The target is a (2Fe-2S)-binding protein from Sphingomonadaceae.

Target sequence: MGSADHIAEGQASVHAVGGWQVLLTRHEDAIVAVNDRCTHAAARLSTGRIRRGALMCPLHGARFDLADGHCIGGAYPALRRFPVRESDGVVEVAVPATPPGMDEMPVDH

Starting antibody Fv, numbered sequentially along each chain: VH: EVQLQQSGPELVKPGASVKMSCKASGYTSKLTDDHWVKQKPGQGLEWIGYIFPSRGRIKYNEKFKGKATLTSDKSSSTAYMELSSLASEDSAVYYCARMNFIIVDDYWGQGTLVTVSA VL: NIMMTQSPSSLAVSAGEKVTMSCKSSQSVFIENVGFDGLAWYQQKPGQSPKLLIYWASFRDSGVPDRFTGSGSGTDFTLTISSVQAEDLAVYYCHQSKNSHTFGGGTKLEIK

In silico complex, binder last:
Amino acid sequence: MGSADHIAEGQASVHAVGGWQVLLTRHEDAIVAVNDRCTHAAARLSTGRIRRGALMCPLHGARFDLADGHCIGGAYPALRRFPVRESDGVVEVAVPATPPGMDEMPVDH
Amino acid sequence: EVQLQQSGPELVKPGASVKMSCKASGYTSKLTDDHWVKQKPGQGLEWIGYIFPSRGRIKYNEKFKGKATLTSDKSSSTAYMELSSLASEDSAVYYCARMNFIIVDDYWGQGTLVTVSA
Amino acid sequence: NIMMTQSPSSLAVSAGEKVTMSCKSSQSVFIENVGFDGLAWYQQKPGQSPKLLIYWASFRDSGVPDRFTGSGSGTDFTLTISSVQAEDLAVYYCHQSKNSHTFGGGTKLEIK
């Protein structure tokens, strides 16, 4: 389990936790944590944009709803989400003890 | 300091309907589901369903489809449950709960006692 | 639907003793899209609303004493209270969130 000390609303930050690439952002006053991997072509979502509560993949523009991780329009699988809590200014994220496999890691394009 | 305040006890006749409320106050996430849980006197907890106000998604336990109707009013942070065609087996305490294990929210109301009596 | 079976249905122990209770699901509650078991433990003291103790099988909720430990995976889960206190008098429920939601039947803990 890792922590982060600053999460800007509407901006993505990426943290390596247990081998996982965790994208953190704030949406509707909640911290959200997702795998930094687009479910279409594994692009790094952290290099994309956040607009109107959606995380947009930089490669082909797939959009994911930050409220629940689903792909808007339904074309691709939902994002993997990680449990996250904010307490006393500290953010804690839970990742699986097993390191991510190749199909759970982002790739550079 | 999140508080869920449920409406007061109801004494109703068989065949009637009742609509109860659950109002959230204090800071609470807009990404949390509003759940409803039944507990008959001296018995365990039984999940009824939830409503996700942010997107309007609703899910029911099959056992309660047709019995319970869930609605919400986002502007007042209030969730509602209506129970229809009440019978003696519907006499119970009904809890509302805001729970989401991804963002780690879990808050429960004090319960609403419903007594169905001839 | 996933059935949740708790055992024992009740038990009584002396203050300071260790307590272990079991929760078994009819099928795996592991949620692949999250990477954890969708298993929680709730405590309900007499006359009170349920209170979350443990989520994702083993994480303690904020403010929950260290004597409460959740363990297990897949279909078999355990709640352990390492040194029971008088205030632990309650019914304990497990809860799954993998497919819909289901509570177990509860384990009633009494203090001799």

All structures and binding effects described here are computed, not measured.

The first candidate carries VH S29N in CDR-H1, where the serine only grazes target Ala30. Introduced into the binder, S29N gives a predicted affinity that is improved. The asparagine lightly touches target Glu28 and Ala30. VH Val104 and VL Val34 gain backbone hydrogen bonds to target Val84 and Arg80, respectively, while VH Tyr27 loses its bond to target Asp29. The benefit may therefore be indirect. This candidate becomes the parent sequence.

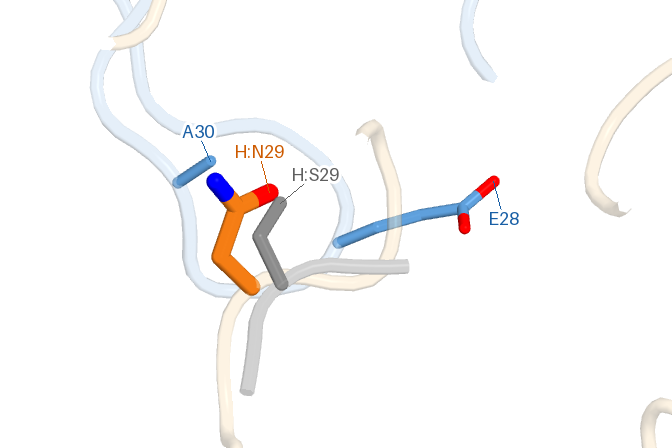
VH S29N beside target Glu28 and Ala30, with the old side chain gray, the new one orange and target residues blue. Here and below, any dashes link polar atoms that lie close in one sampled model; some don't hold up in repeat predictions, and the text doesn't count them.

The next candidate combines VH L31H with VL Y55K and R60Y. VH Leu31 rests against target His27, Glu28, Ala30 and Ala67, and both VL residues skim target Arg85. Adding these substitutions should make binding much weaker. The histidine hydrogen-bonds to target His27 and Glu28 but leaves Ala30. VL Tyr60 makes a backbone hydrogen bond to target Arg85, while VL Lys55 finds no stable partner. VH Ile102 loses its bond to target Val84, and VL Asp61 its salt bridge to Arg85. The new polar contacts apparently cannot repay these losses, and the parent sequence stays.

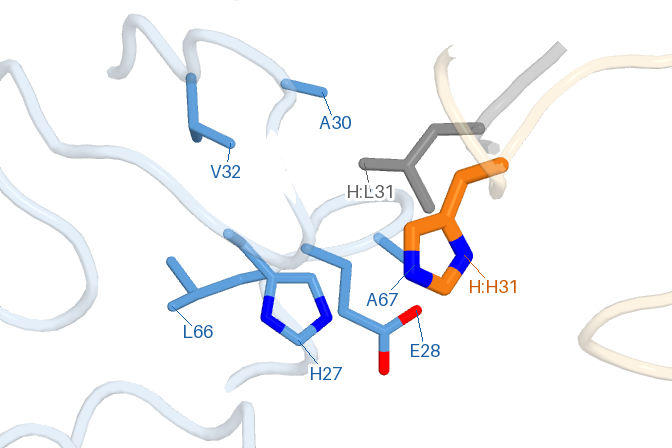
VH L31H among target His27, Glu28, Ala30 and Ala67.

VH D33Y and D34Y replace CDR-H1 aspartates that have no lasting target contact. With both in place, predicted binding rises. Neither tyrosine engages the target, but VH Lys30 gains a backbone hydrogen bond with target Glu28. The pair may reshape the loop or remove unfavorable charge near an acidic patch. Both are carried forward.

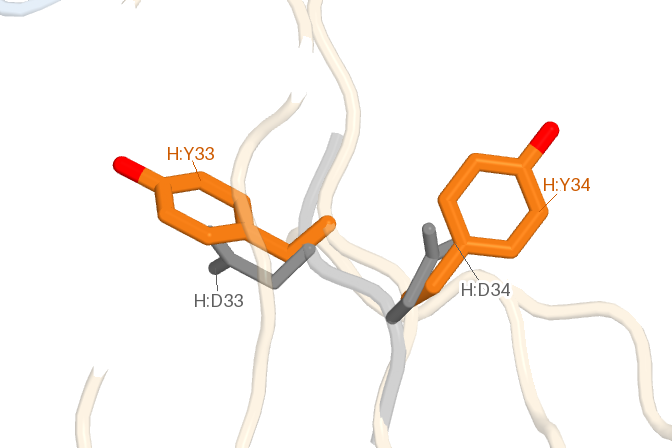
VH D33Y and D34Y, with no target residue near enough to draw.

VH I102T is paired with VL S62L. In CDR-H3, VH Ile102 lies against target Arg81 and bonds backbone to backbone with Val84, while VL Ser62 brushes target Arg85. The variant is predicted to be affinity-preserving. Threonine, also beta-branched, keeps both interactions, and the leucine's closer packing on target Arg85 brings no evident gain. Neither is adopted.

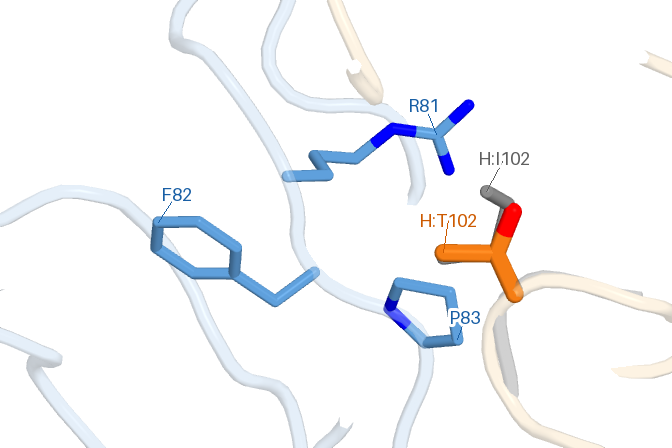
VH I102T beside target Arg81, Phe82 and Pro83.

In CDR-L2, VL F59R and S62G alter a phenylalanine resting on target Ala94 and the serine near target Arg85. Introduced together, they give a modelled affinity that is conserved. The arginine still covers target Ala94, presumably with its aliphatic stem, and the glycine makes no contact. Both positions seem permissive, and the parent sequence is unchanged.

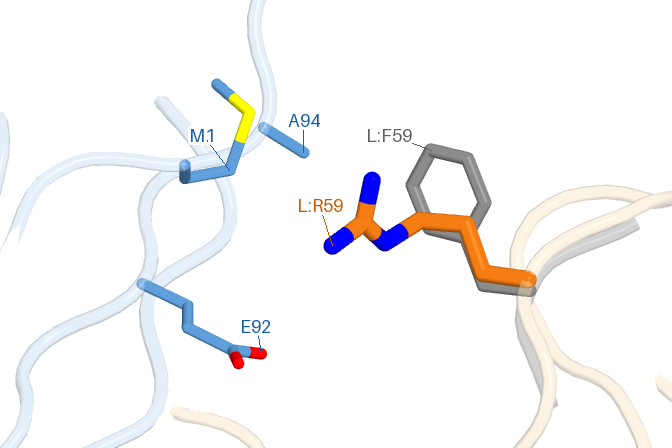
VL F59R near target Met1, Glu92 and Ala94.

VH F101Y and I103S change a ring at the edge of target Pro83 and an isoleucine packed against target Ala30. Adding them should make binding weaker. The tyrosine remains peripheral, while the serine leaves target Ala30 and only brushes Val84 and Arg85. VH Val104 also loses its backbone bond to target Val84. Lost hydrophobic bulk at VH 103 is a plausible cause, and the pair is dropped.

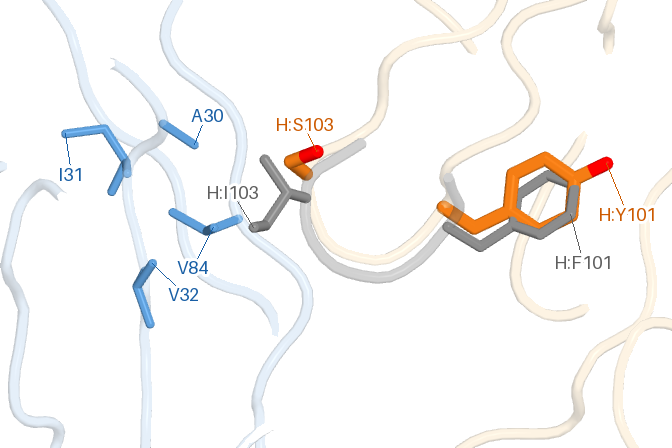
VH I103S and F101Y, with target Ala30, Ile31, Val32 and Val84.

Another candidate joins VH Y34D and F101Y with VL F59L. VH Tyr34 has no target partner, VH Phe101 grazes target Pro83, and VL Phe59 covers target Ala94. With these in place, computed binding stays level. The VH contacts are unchanged, and the leucine scarcely reaches target Ala94. This suggests that VH Tyr34 is dispensable and that I103S caused the preceding loss. The parent sequence is retained.

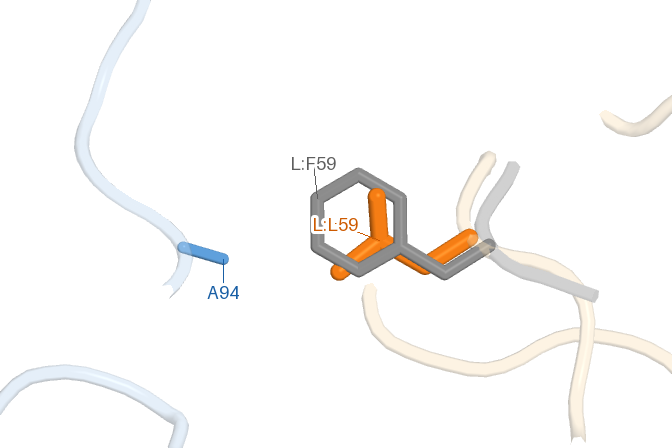
VL F59L beside target Ala94.

VH N29Y and I102Q come with VL F59L. The original residues pack against target Ala30, Arg81 and Ala94, respectively. This variant is predicted to be strongly affinity-lowering. The tyrosine adds packing on target Asp29, the glutamine bonds to the backbone of target Phe82, and the leucine again loosens from Ala94. However, VH Lys30 and Val104 lose their backbone bonds to target Glu28 and Val84. Since F59L was tolerated earlier, the longer VH side chains may be displacing their loops. All three are discarded.

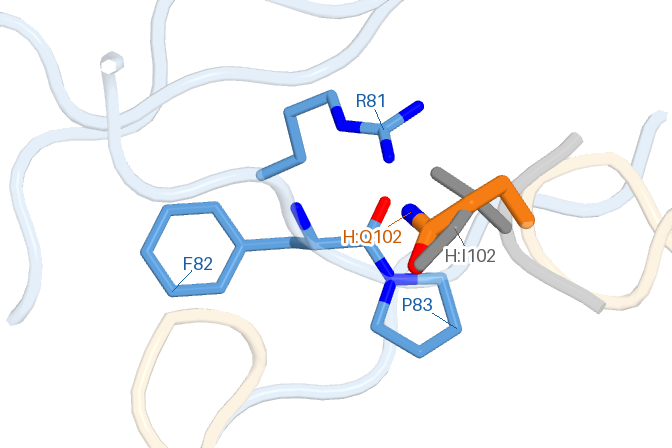
VH I102Q beside target Arg81, Phe82 and Pro83.

VL F36W enlarges a CDR-L1 ring that sits on target Pro83, Ala94, Val95 and Pro96. Introduced into the binder, F36W leaves predicted affinity about the same. Tryptophan covers the same nonpolar patch, while VL Glu32 loses a backbone bond to target Arg80. Phenylalanine appears large enough and is kept.

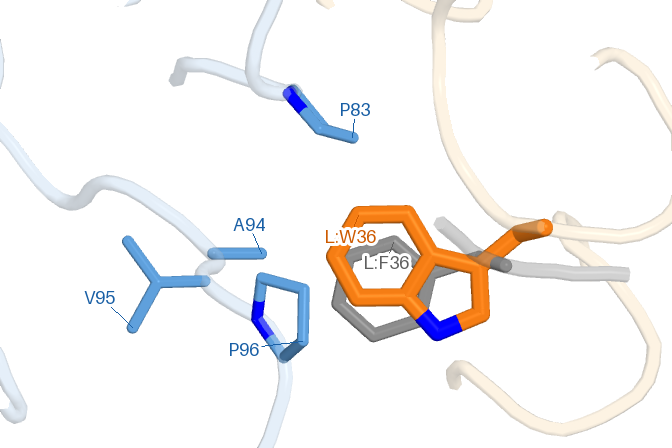
VL F36W against target Pro83, Ala94, Val95 and Pro96.

VH F101L and V104S are combined with VL K98L in CDR-L3. VH Phe101 skims target Pro83, VH Val104 packs against target Val84 and Arg85 and bonds to the Val84 backbone, and VL Lys98 has no steady contact. Adding all three should make binding tighter. Neither leucine engages the target, but the serine hydrogen-bonds to the Val84 backbone and stays against Arg85. VH Ile102 spreads onto target Phe82 and Pro83, and VL Phe59 reaches Pro83, although VH Leu31 and Ile103 release target Glu28 and Ala30, and VL Glu32 its bond to Arg80. CDR-H3 seems to settle closer around target Pro83. This becomes the parent sequence.

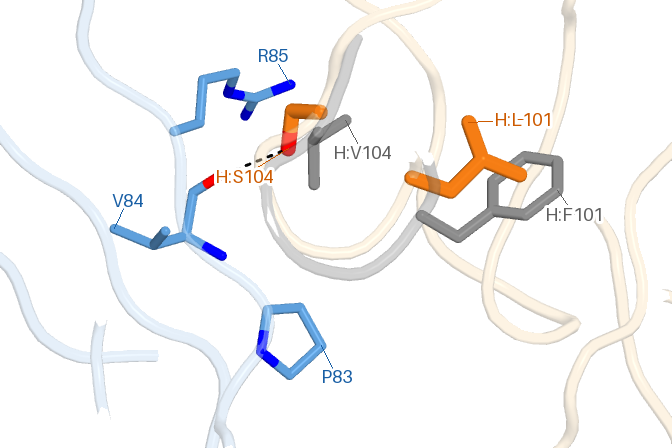
VH V104S and F101L, with target Pro83, Val84 and Arg85.

VH I103F replaces an isoleucine now resting on target Val84. With I103F in place, predicted binding falls. The ring keeps that contact and extends to target Ala30 and Val32. Extra contact does not help, perhaps because the rigid ring crowds the site, and isoleucine stays.

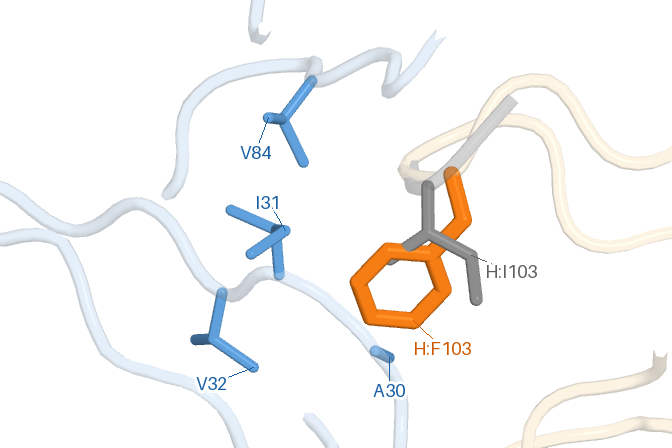
VH I103F among target Ala30, Ile31, Val32 and Val84.

VL W56K exchanges the CDR-L2 tryptophan lying against target Pro83. The variant is predicted to be strongly affinity-lowering, and no reliable bound arrangement emerges. Aromatic rings stack well on proline, and a flexible, charged lysine probably cannot supply that flat surface. Tryptophan is retained.

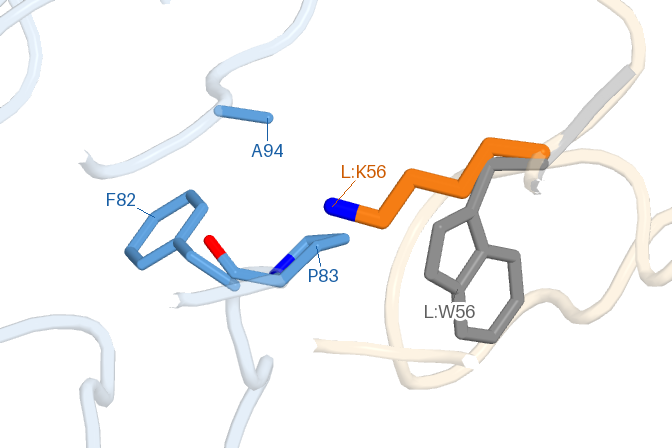
VL W56K, overlaid on the parent pose, near target Phe82, Pro83 and Ala94.

VH I103Y accompanies VL F59L, altering the isoleucine on target Val84 and the phenylalanine on target Pro83 and Ala94. Introduced together, they give a computed affinity that is compromised. The tyrosine reaches target Ala30, Ile31 and Val84, but VH Ser104 loses its hydrogen bond and the leucine leaves target Pro83. The result echoes I103F, though F59L may contribute. Neither is kept.

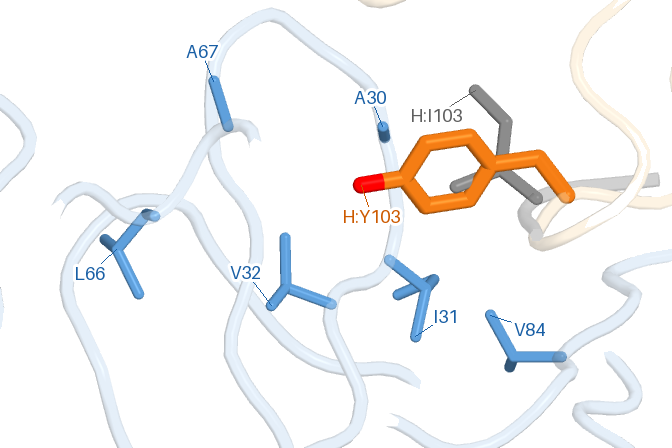
VH I103Y among target Ala30, Ile31, Val32 and Val84.

VH L31H is next paired with VL F36L. VH Leu31 contacts target His27, Ala30 and Ala67, and VL Phe36 covers target Pro83 and Ala94 through Pro96. Adding the pair should make binding far weaker, and the complex cannot be modelled with confidence. Both substitutions plausibly erode nonpolar packing. L31H is common to two large losses but is never tested alone. The parent sequence stands.

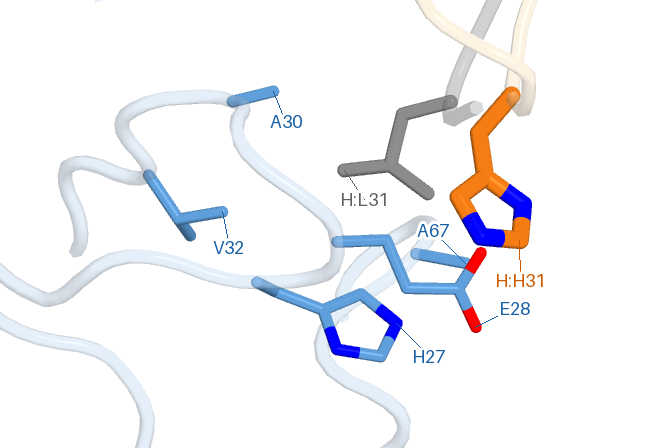
VH L31H near target His27, Glu28, Ala30 and Ala67.

VH S104V restores valine in place of the serine that bonds to the target Val84 backbone and touches Arg85. With S104V in place, modelled binding falls. Valine keeps a backbone bond to target Val84, and VL Asp61 regains its salt bridge to Arg85. Yet VH Ile102 withdraws from target Phe82 and Pro83, and VL Phe59 from Pro83. This reversal isolates serine as a contributor to the earlier gain, probably by allowing that closer packing. Serine stays.

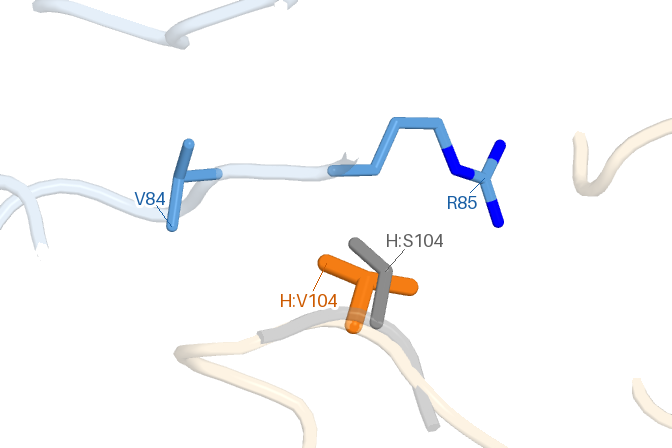
VH S104V beside target Val84 and Arg85.

VH F52Y adds a hydroxyl to the CDR-H2 ring resting on target Ala67. The variant is predicted to be affinity-lowering. Tyrosine keeps that contact without gaining a hydrogen bond to the target, and VL Phe59 slips off target Pro83. An unsatisfied hydroxyl could be responsible, though the contacts offer little explanation. The substitution is not adopted.

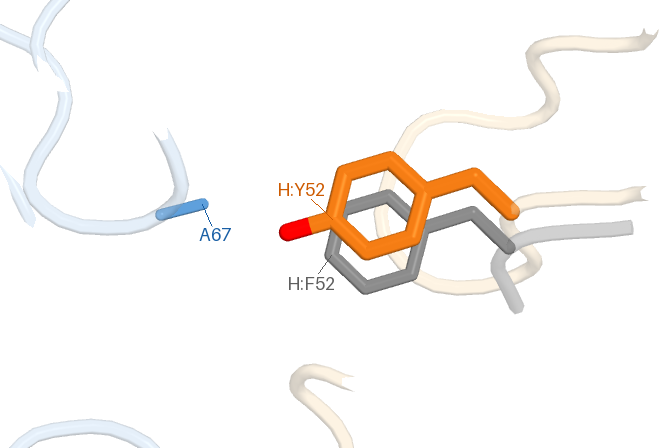
VH F52Y beside target Ala67.

VH R57I and S104G are combined with VL V29L. VH Arg57 forms salt bridges with target Asp65 and Asp68, VH Ser104 bonds to target Val84, and VL Val29 has no stable contact. Introduced together, they give a predicted affinity that is severely compromised, with no dependable binding pose. Isoleucine cannot pair with the aspartates and glycine may loosen CDR-H3, but their shares cannot be separated. The parent sequence is kept.

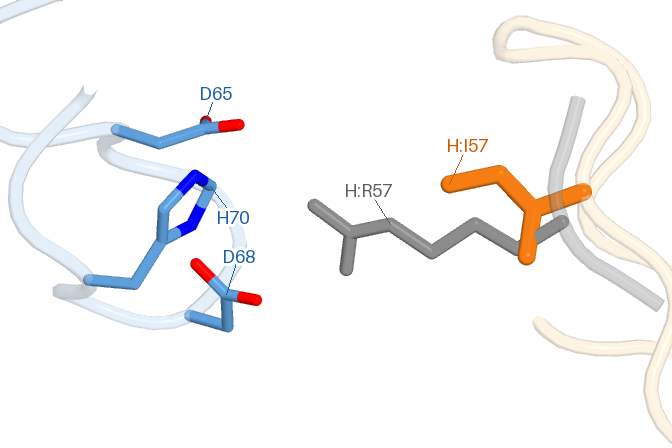
VH R57I, overlaid on the parent pose, near target Asp65, Asp68 and His70.

The best design overall carries VH S29N, D33Y, D34Y, F101L and V104S with VL K98L. It has a confidently modelled interface and is predicted to bind far better than the starting Fv.

Its sequence is: VH: EVQLQQSGPELVKPGASVKMSCKASGYTNKLTYYHWVKQKPGQGLEWIGYIFPSRGRIKYNEKFKGKATLTSDKSSSTAYMELSSLASEDSAVYYCARMNLIISDDYWGQGTLVTVSA VL: NIMMTQSPSSLAVSAGEKVTMSCKSSQSVFIENVGFDGLAWYQQKPGQSPKLLIYWASFRDSGVPDRFTGSGSGTDFTLTISSVQAEDLAVYYCHQSLNSHTFGGGTKLEIK

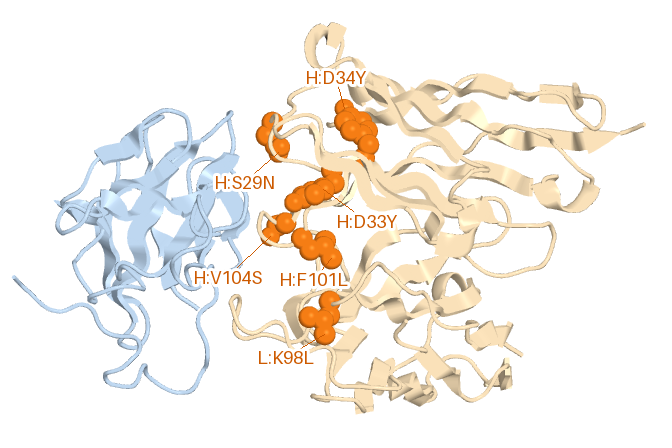
The final complex, with the target pale blue, the binder pale orange and side chains that differ from the start as orange spheres.

The predictions favor aromatic cover for the nonpolar patch around target Pro83, with tryptophan at VL 56 and phenylalanine or tryptophan at VL 36. Along target Arg81 to Arg85, they favor backbone hydrogen bonds from VL Asn33 and CDR-H3, with a beta-branched residue at VH 102, isoleucine at VH 103 and serine at VH 104. Target Glu28, Asp65 and Asp68 are met by VH Arg55 and Arg57, while VH Leu31 and Phe52 provide nonpolar packing on target Ala67. VH Asn29 and a tyrosine at VH 33 accompany the CDR-H1 backbone bond to target Glu28. VL 59 and 62 appear more tolerant.

The predictions disfavor lysine at VL 56, aromatic rings at VH 103 and tyrosine at VH 52. On evidence from combined substitutions only, they also discourage histidine at VH 31, serine at VH 103, loss of VH Arg57, and longer side chains that gain contacts at the expense of backbone bonds to target Glu28 and Val84.